The target is ferrous iron transport protein A from Betaproteobacteria: MKQTDFTLTLEHMPLRKPCFVQAVQAPSHSPEWLRWLEEIGFIAGEQVMLVARGMPGSDPLVVRVGTSTFALRRAEAACVKVSMAPPGVTQ

The starting design is a 94-residue minibinder: PPLSKYGNHGNMPPDDLRDEARRFAEAMAGEAYDGEMEIVKEIFREFSPSLQKEFIKQLKIYIKNVYKKYKNDPEYAKKMKKAAKELLKFAESQ

A model of the two together, with the target as the first chain:
Amino acid sequence: MKQTDFTLTLEHMPLRKPCFVQAVQAPSHSPEWLRWLEEIGFIAGEQVMLVARGMPGSDPLVVRVGTSTFALRRAEAACVKVSMAPPGVTQ
Amino acid sequence: PPLSKYGNHGNMPPDDLRDEARRFAEAMAGEAYDGEMEIVKEIFREFSPSLQKEFIKQLKIYIKNVYKKYKNDPEYAKKMKKAAKELLKFAESQ
């Protein structure tokens, strides 16, 4: 599973499946999104989970980060790279 | 402006609370439409009282505007309205 370390995003996770933030990578046209996402709790090592999806198109997304819950646009959730293992686990 | 500055879900300014509640109403109506009503009930129960109150307001606005929002697919709008009204009934009974 060598290509899953930064290609799996919160946007694509199954509902109610816990995972861990690996990194937040904001798009070049919206670099301020990095600061926002980190401020609301998307920091490496934090547990996150997708809990609801809007229809059609899975937008917006309801996500749990730590003990907090936020409604994100799909593009914002795509910035959150996740894995099933805590950070620091080599795969 | 940023989606939210509040990583710990502290007191939100009214405009930020309104924006977050609007997003929740849209997402949770969609999930309720998709047959996951019990999931969205669980999420609503975990909201702060102020977010619950604002969510109800925004869900009413969503319902009022659903045919305008989905004007190119009125069959979809009808189904979304039905799901959103069911969610509203639950929220107001809490």

The site on the target centres on strand residues V51, A52, R53, V62 and T69 through L72. Around them lie helix residues W36, I40 and E76, and loop residues L15, R16, G54, M55, P56, P60 and R73. All structures and binding effects here are computed predictions, not measurements. Each variant is compared with the parent sequence, the best design up to that point.

The first change is E46V, in binder helix 2. The starting design has no reliable placement on the target, so the contacts of its E46 are unknown. Once E46V is introduced, the predicted interaction weakens. The variant cannot be placed reliably either, which leaves the loss unexplained, and it is dropped.

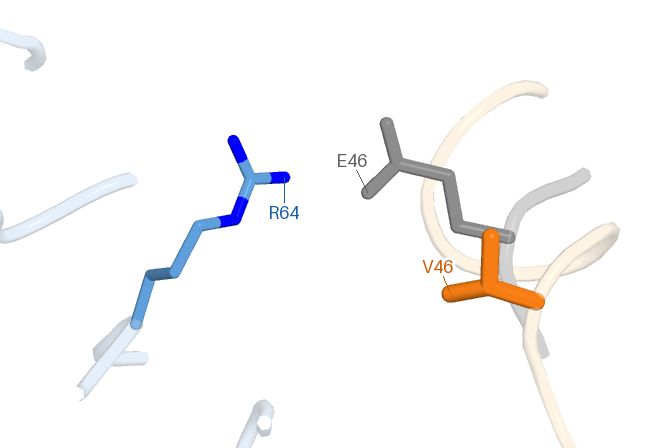
E46V near target R64, with the old side chain gray, the new one orange and the target's residues blue. In every panel, a dashed line is a polar contact in that particular model; a bond that most other predictions lack is treated as absent in the text.

Next come E20Q in helix 1 and Y76F in helix 4, again with no known prior contacts. Versus the parent sequence, this pair is predicted to bind far better, and both changes are kept. The binder now has a defined position: Q20 rests on target A71 and hydrogen-bonds to its backbone, while F76 lies against target M55 and P56. Shedding a charge and a hydroxyl may make these side chains easier to bury, though their contributions cannot be separated.

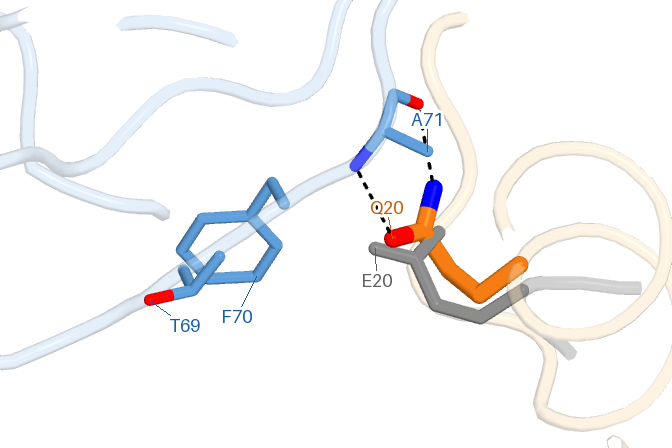
E20Q beside target T69, F70 and A71.

M12Q, R23Y and G30W follow. Loop residue M12 grazes target E32, W36 and E76. In helix 1, G30 skims target R53 and M55, while R23 contacts target P60, A71 and R73, hydrogen-bonds to the A71 backbone and forms a salt bridge with E76. The modelled interface is likely far worse than that of the parent sequence. No dependable pose remains, perhaps because two new aromatic rings crowd the helix face.

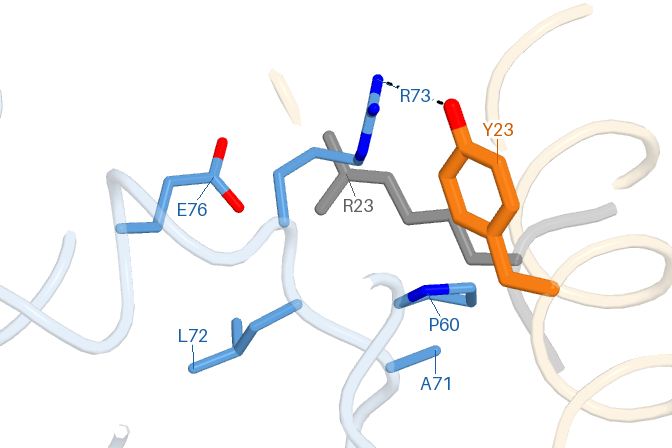
R23Y among target P60, A71, L72, R73 and E76.

P2N alters a loop proline that has no lasting target contact. Swap it in and the binder is expected to bind much like the parent sequence. The asparagine finds no partner either, which probably explains the indifference, and P2 stays.

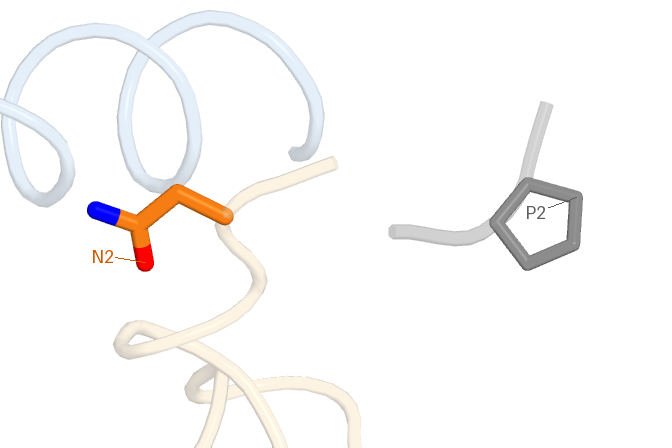
P2N, with the old binder laid onto the new pose and no target residue close enough to draw.

The next variant combines S4V, P13K and G30E. In the binder's opening loop, S4 has no steady partner and P13 rests on target W36; G30 lies close to target R53 and M55. With these changes, the modelled binder appears to bind far less tightly. E30 reaches target G54, M55 and S58, but K13 leaves target W36, the binder shifts, and its Y70 and F76 lose target P56. New contacts may cost more than they return when they displace existing ones.

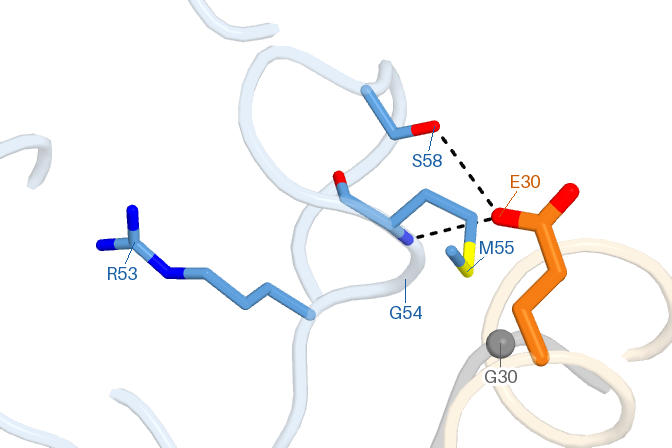
G30E beside target R53, G54, M55 and S58.

Now consider Q20E, A27S and E36H. Q20 bonds to the target A71 backbone, A27 in helix 1 sits on target P60, and E36 in helix 2 brushes target R16. The prediction is sharply reduced binding, with no trustworthy placement. One plausible cause is that glutamate, unlike glutamine, cannot donate a hydrogen bond to a backbone carbonyl. A polar serine against proline could also contribute.

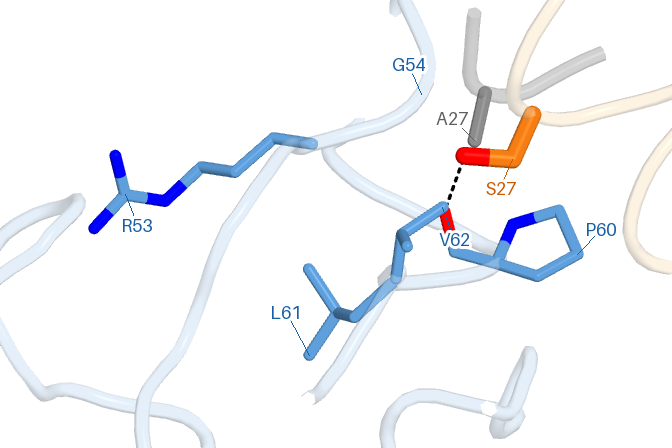
A27S near target P60, L61 and V62.

D34Q replaces a helix 1 aspartate that has no stable target contact. Once it is introduced, the predicted interaction strengthens, and the change is carried forward. Q34 lies against target M55, and the binder repositions so that its H9 and M12 meet target F70, with H9 also bonding to the target T69 backbone. The longer, neutral side chain probably suits the nonpolar methionine better.

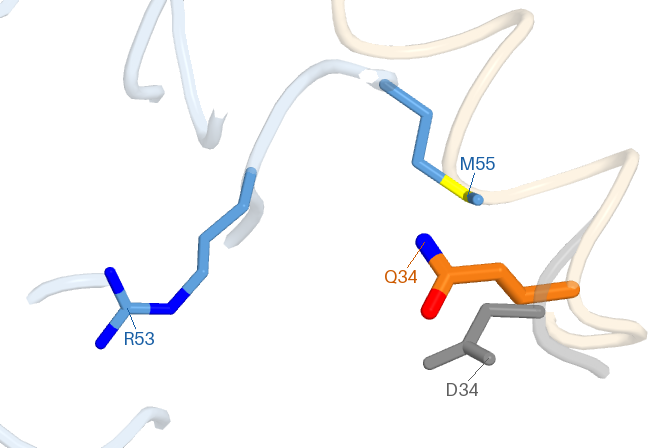
D34Q beside target R53 and M55.

L3N, E31R and E46D arrive together. Loop residue L3 touches the target's own E46. E31 in helix 1 contacts target A52 and bonds to the R53 backbone, and binder E46 forms a salt bridge with target R64. Versus the parent sequence, the variant is predicted to bind better, so all three are kept. N3 hydrogen-bonds to target E46, R31 preserves the old contacts, and D46 gives up the salt bridge. Binder Y6 and N8 gain hydrogen bonds to target E39 and S68, while binder Y70 loses one to target M55. Better seating of the opening loop may account for the gain.

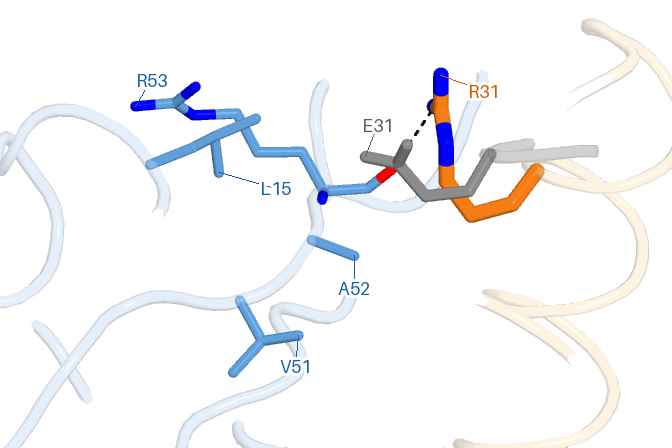
E31R near target L15, V51, A52 and R53.

Next are G7A, R31K and Y70F. Loop residue G7 grazes target S68 and F70, R31 engages target A52 and R53, and loop residue Y70 leans on target P56. The modelled interface is likely worse than that of the parent sequence. The new phenylalanine keeps its contact, but A7 has none and K31 loses the backbone bond. The binder also shifts, taking its S4 and K5 off target I40 and E39. These losses may add up.

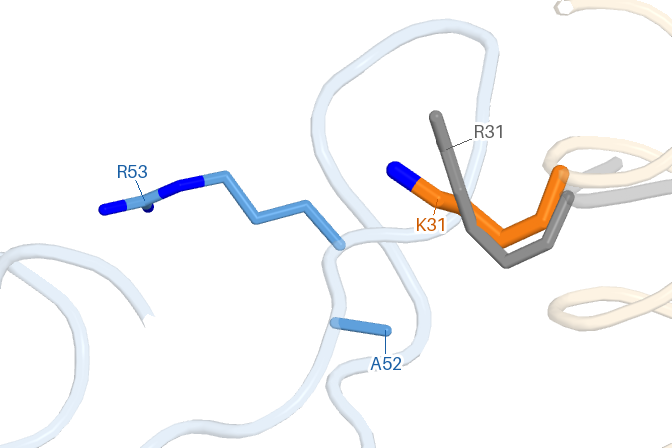
R31K beside target A52 and R53.

R23L removes the arginine that bonds to the target A71 backbone and pairs with target E76, while lying near the like-charged target R73. Swap it in and the binder ends up with about the same predicted affinity. L23 nestles against target P60, A71, L72 and R73. Nonpolar packing and relief from repulsion may offset the lost polar bonds. The parent sequence keeps R23.

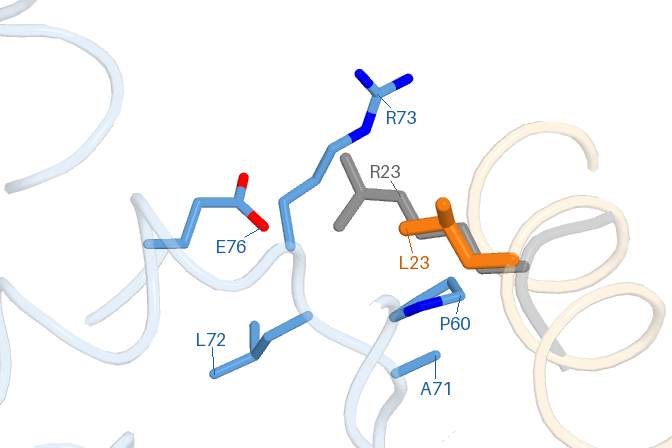
R23L among target P60, A71, L72, R73 and E76.

D16V and D46E alter a loop aspartate resting on target W36 and a helix 2 aspartate just reaching target R64, T67 and T69. With both, the modelled binder appears to bind about as tightly. V16 maintains the contact, and binder E46 regains its salt bridge and bonds to target T69. Such polar contacts may add little because water competes for them. Neither change is kept.

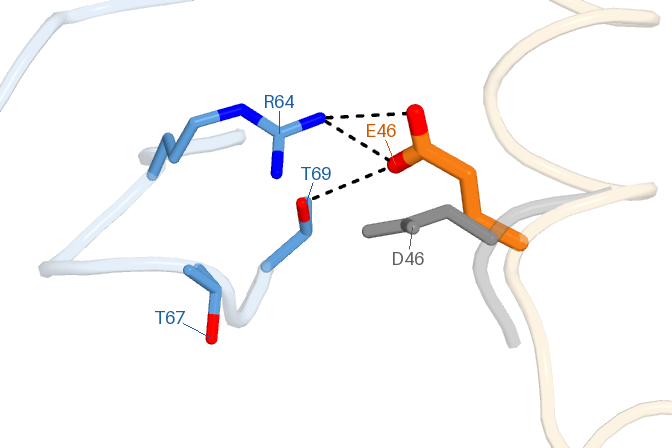
D46E near target R64, T67 and T69.

Take R23K, F24E and F76L next. R23 engages target A71 and E76, its neighbour F24 covers target V62, T69, F70 and A71, and F76 lies on target M55 and P56. The prediction is a large drop in binding, and the binder has no settled position. A carboxylate on the largely nonpolar strand surface is a likely culprit, although it is not tested alone.

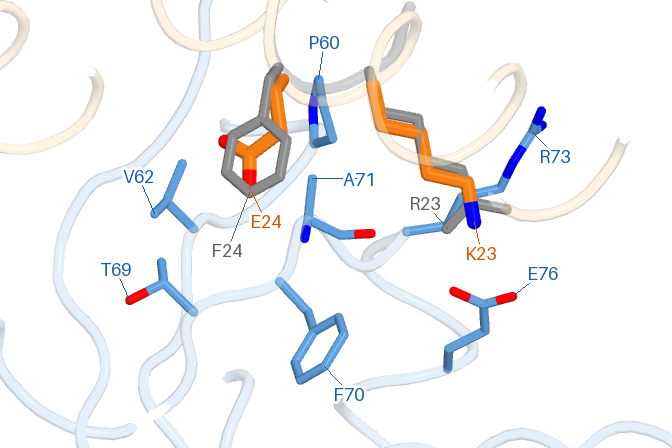
R23K and F24E laid onto the earlier pose, near target V62, F70, A71 and E76.

N3P, H9I and Q20E each replace a hydrogen-bonding residue. N3 bonds to target E46, H9 to the target T69 backbone, and Q20 to the target A71 backbone. Once they are introduced, the predicted interaction weakens greatly and no reliable pose emerges. Q20E again accompanies a large loss, which fits a need for the amide, though the loop changes may share the blame.

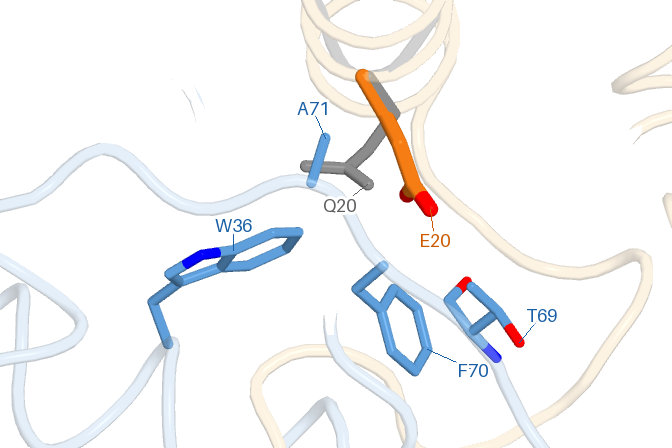
Q20E laid onto the earlier pose, near target W36, T69, F70 and A71.

F24K changes only the ring that covers target V62, T69, F70 and A71. Versus the parent sequence, it is predicted to bind far worse, and its placement becomes uncertain. This isolates position 24, where the strand patch apparently needs a hydrophobic partner and tolerates charge poorly.

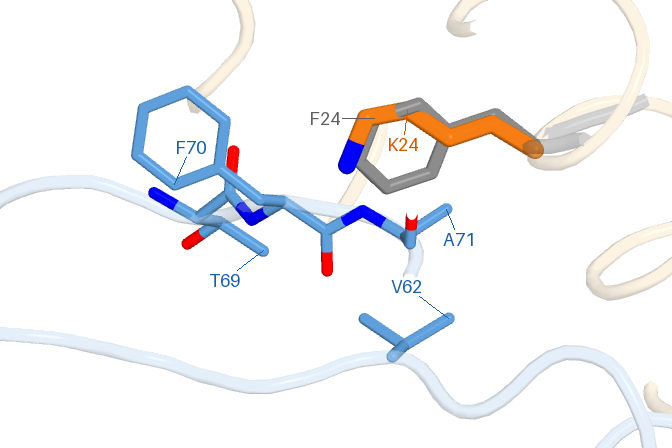
F24K laid onto the earlier pose, over target V62, T69, F70 and A71.

E26V alters a helix 1 glutamate lying against target P60. The modelled interface is likely on a par with that of the parent sequence. Valine makes the same contact, which may be all this position needs. The binder shifts and its S4 and K5 leave the target at no evident cost. E26 stays.

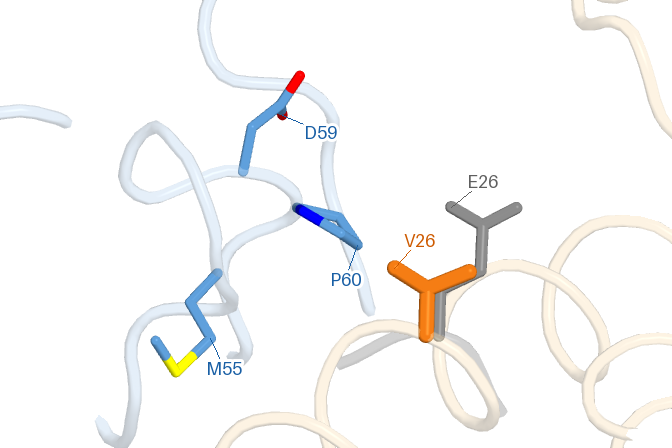
E26V near target M55, D59 and P60.

H9S, Q20V and R23D replace three residues bonded to the target's strand backbone, the first at T69 and the others at A71. Swap them in and the design ends up a far weaker binder in the prediction, with no clear pose. Valine's side chain cannot hydrogen-bond, and aspartate may be repelled by target E76 while lacking the packing that leucine offers.

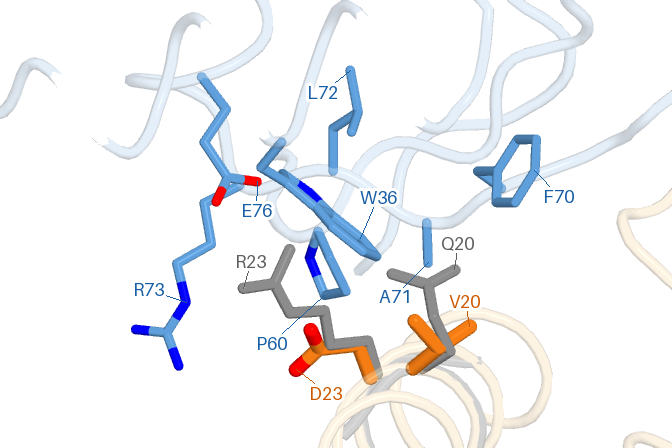
R23D and Q20V laid onto the earlier pose, near target F70, A71, R73 and E76.

Another variant carries N3L, D15W and R31A. N3 bonds to target E46, loop residue D15 has no steady partner, and R31 holds target A52 and R53. With these changes, the modelled binder appears to bind more tightly, and it becomes the parent sequence. W15 settles against target W36, I40 and L72, while L3 disengages and A31 makes only light contact. In the shifted pose, binder P14, Q34 and I39 gain contacts with target W36, R53 and R16, respectively. Burying a hydrophobic patch under tryptophan is a plausible explanation, but the other changes may help.

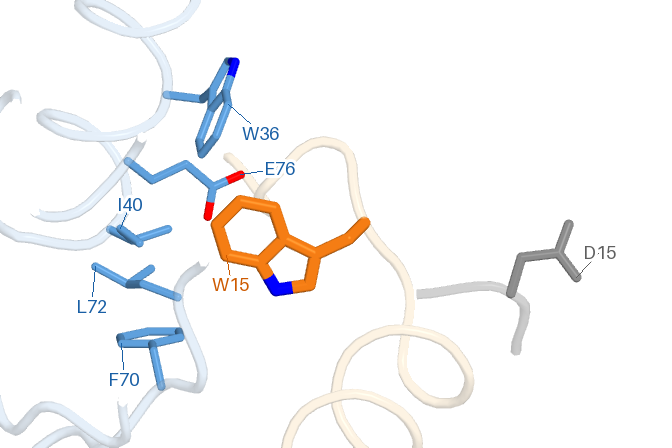
D15W near target W36, I40 and L72, with the old binder laid onto the new pose.

P13V changes a loop proline that now has no persistent target contact. The prediction is essentially unchanged binding. V13 touches target W36, and the backbone of binder M12 bonds to that same residue, but these contacts bring no clear benefit. P13 is retained.

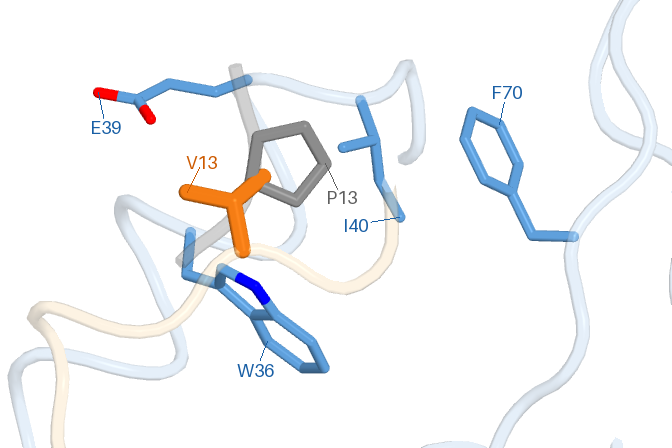
P13V near target W36, E39, I40 and F70.

P14R, G30R and E36N alter a loop proline on target W36, the glycine skimming target R53 through M55, and a glutamate paired with target R16. Once they are introduced, the predicted interaction weakens. R14 adds a salt bridge to target E76 and R30 bonds to the target D59 backbone, but N36 loses its ion pair. The binder shifts, and its Y33, Q34 and Y70 lose contacts with target M55, R53 and P56. A large residue at position 30 may again be displacing its neighbours.

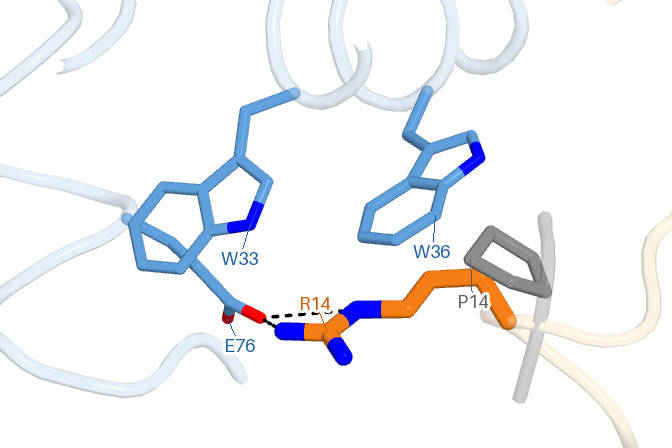
P14R near target W33, W36 and E76.

The best design overall carries D15W, E20Q, E31A, D34Q, E46D and Y76F, and is predicted to bind far better than the start, with a confidently modelled interface: PPLSKYGNHGNMPPWDLRDQARRFAEAMAGAAYQGEMEIVKEIFRDFSPSLQKEFIKQLKIYIKNVYKKYKNDPEFAKKMKKAAKELLKFAESQ

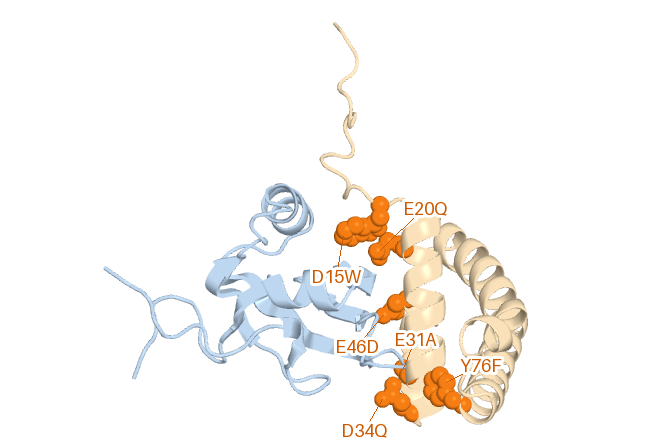
The final complex, with the target pale blue, the binder pale orange and side chains that differ from the start as orange spheres.

The predictions favor a binder that lays helix 1 across the target's strands, with hydrophobic F24 over target V62, T69, F70 and A71, and a neutral amide, Q20, at the A71 backbone. Binder position 23 accepts arginine or leucine. On one flank, the favored design surrounds target M55 and P56 with Y33, Q34, Y70, F76 and M80, of which Q34 has been tested alone. On the other, it covers target W36, I40 and L72 with a large aromatic residue, W15.

The clearest thing to avoid is charge at binder position 24. Glutamate or valine at 20 and bulky side chains at 30 also look unfavorable, though that evidence comes from combined changes. Extra salt bridges and hydrogen bonds around the rim bring no dependable predicted gain, especially when the binder loses its packing on target M55 and P56.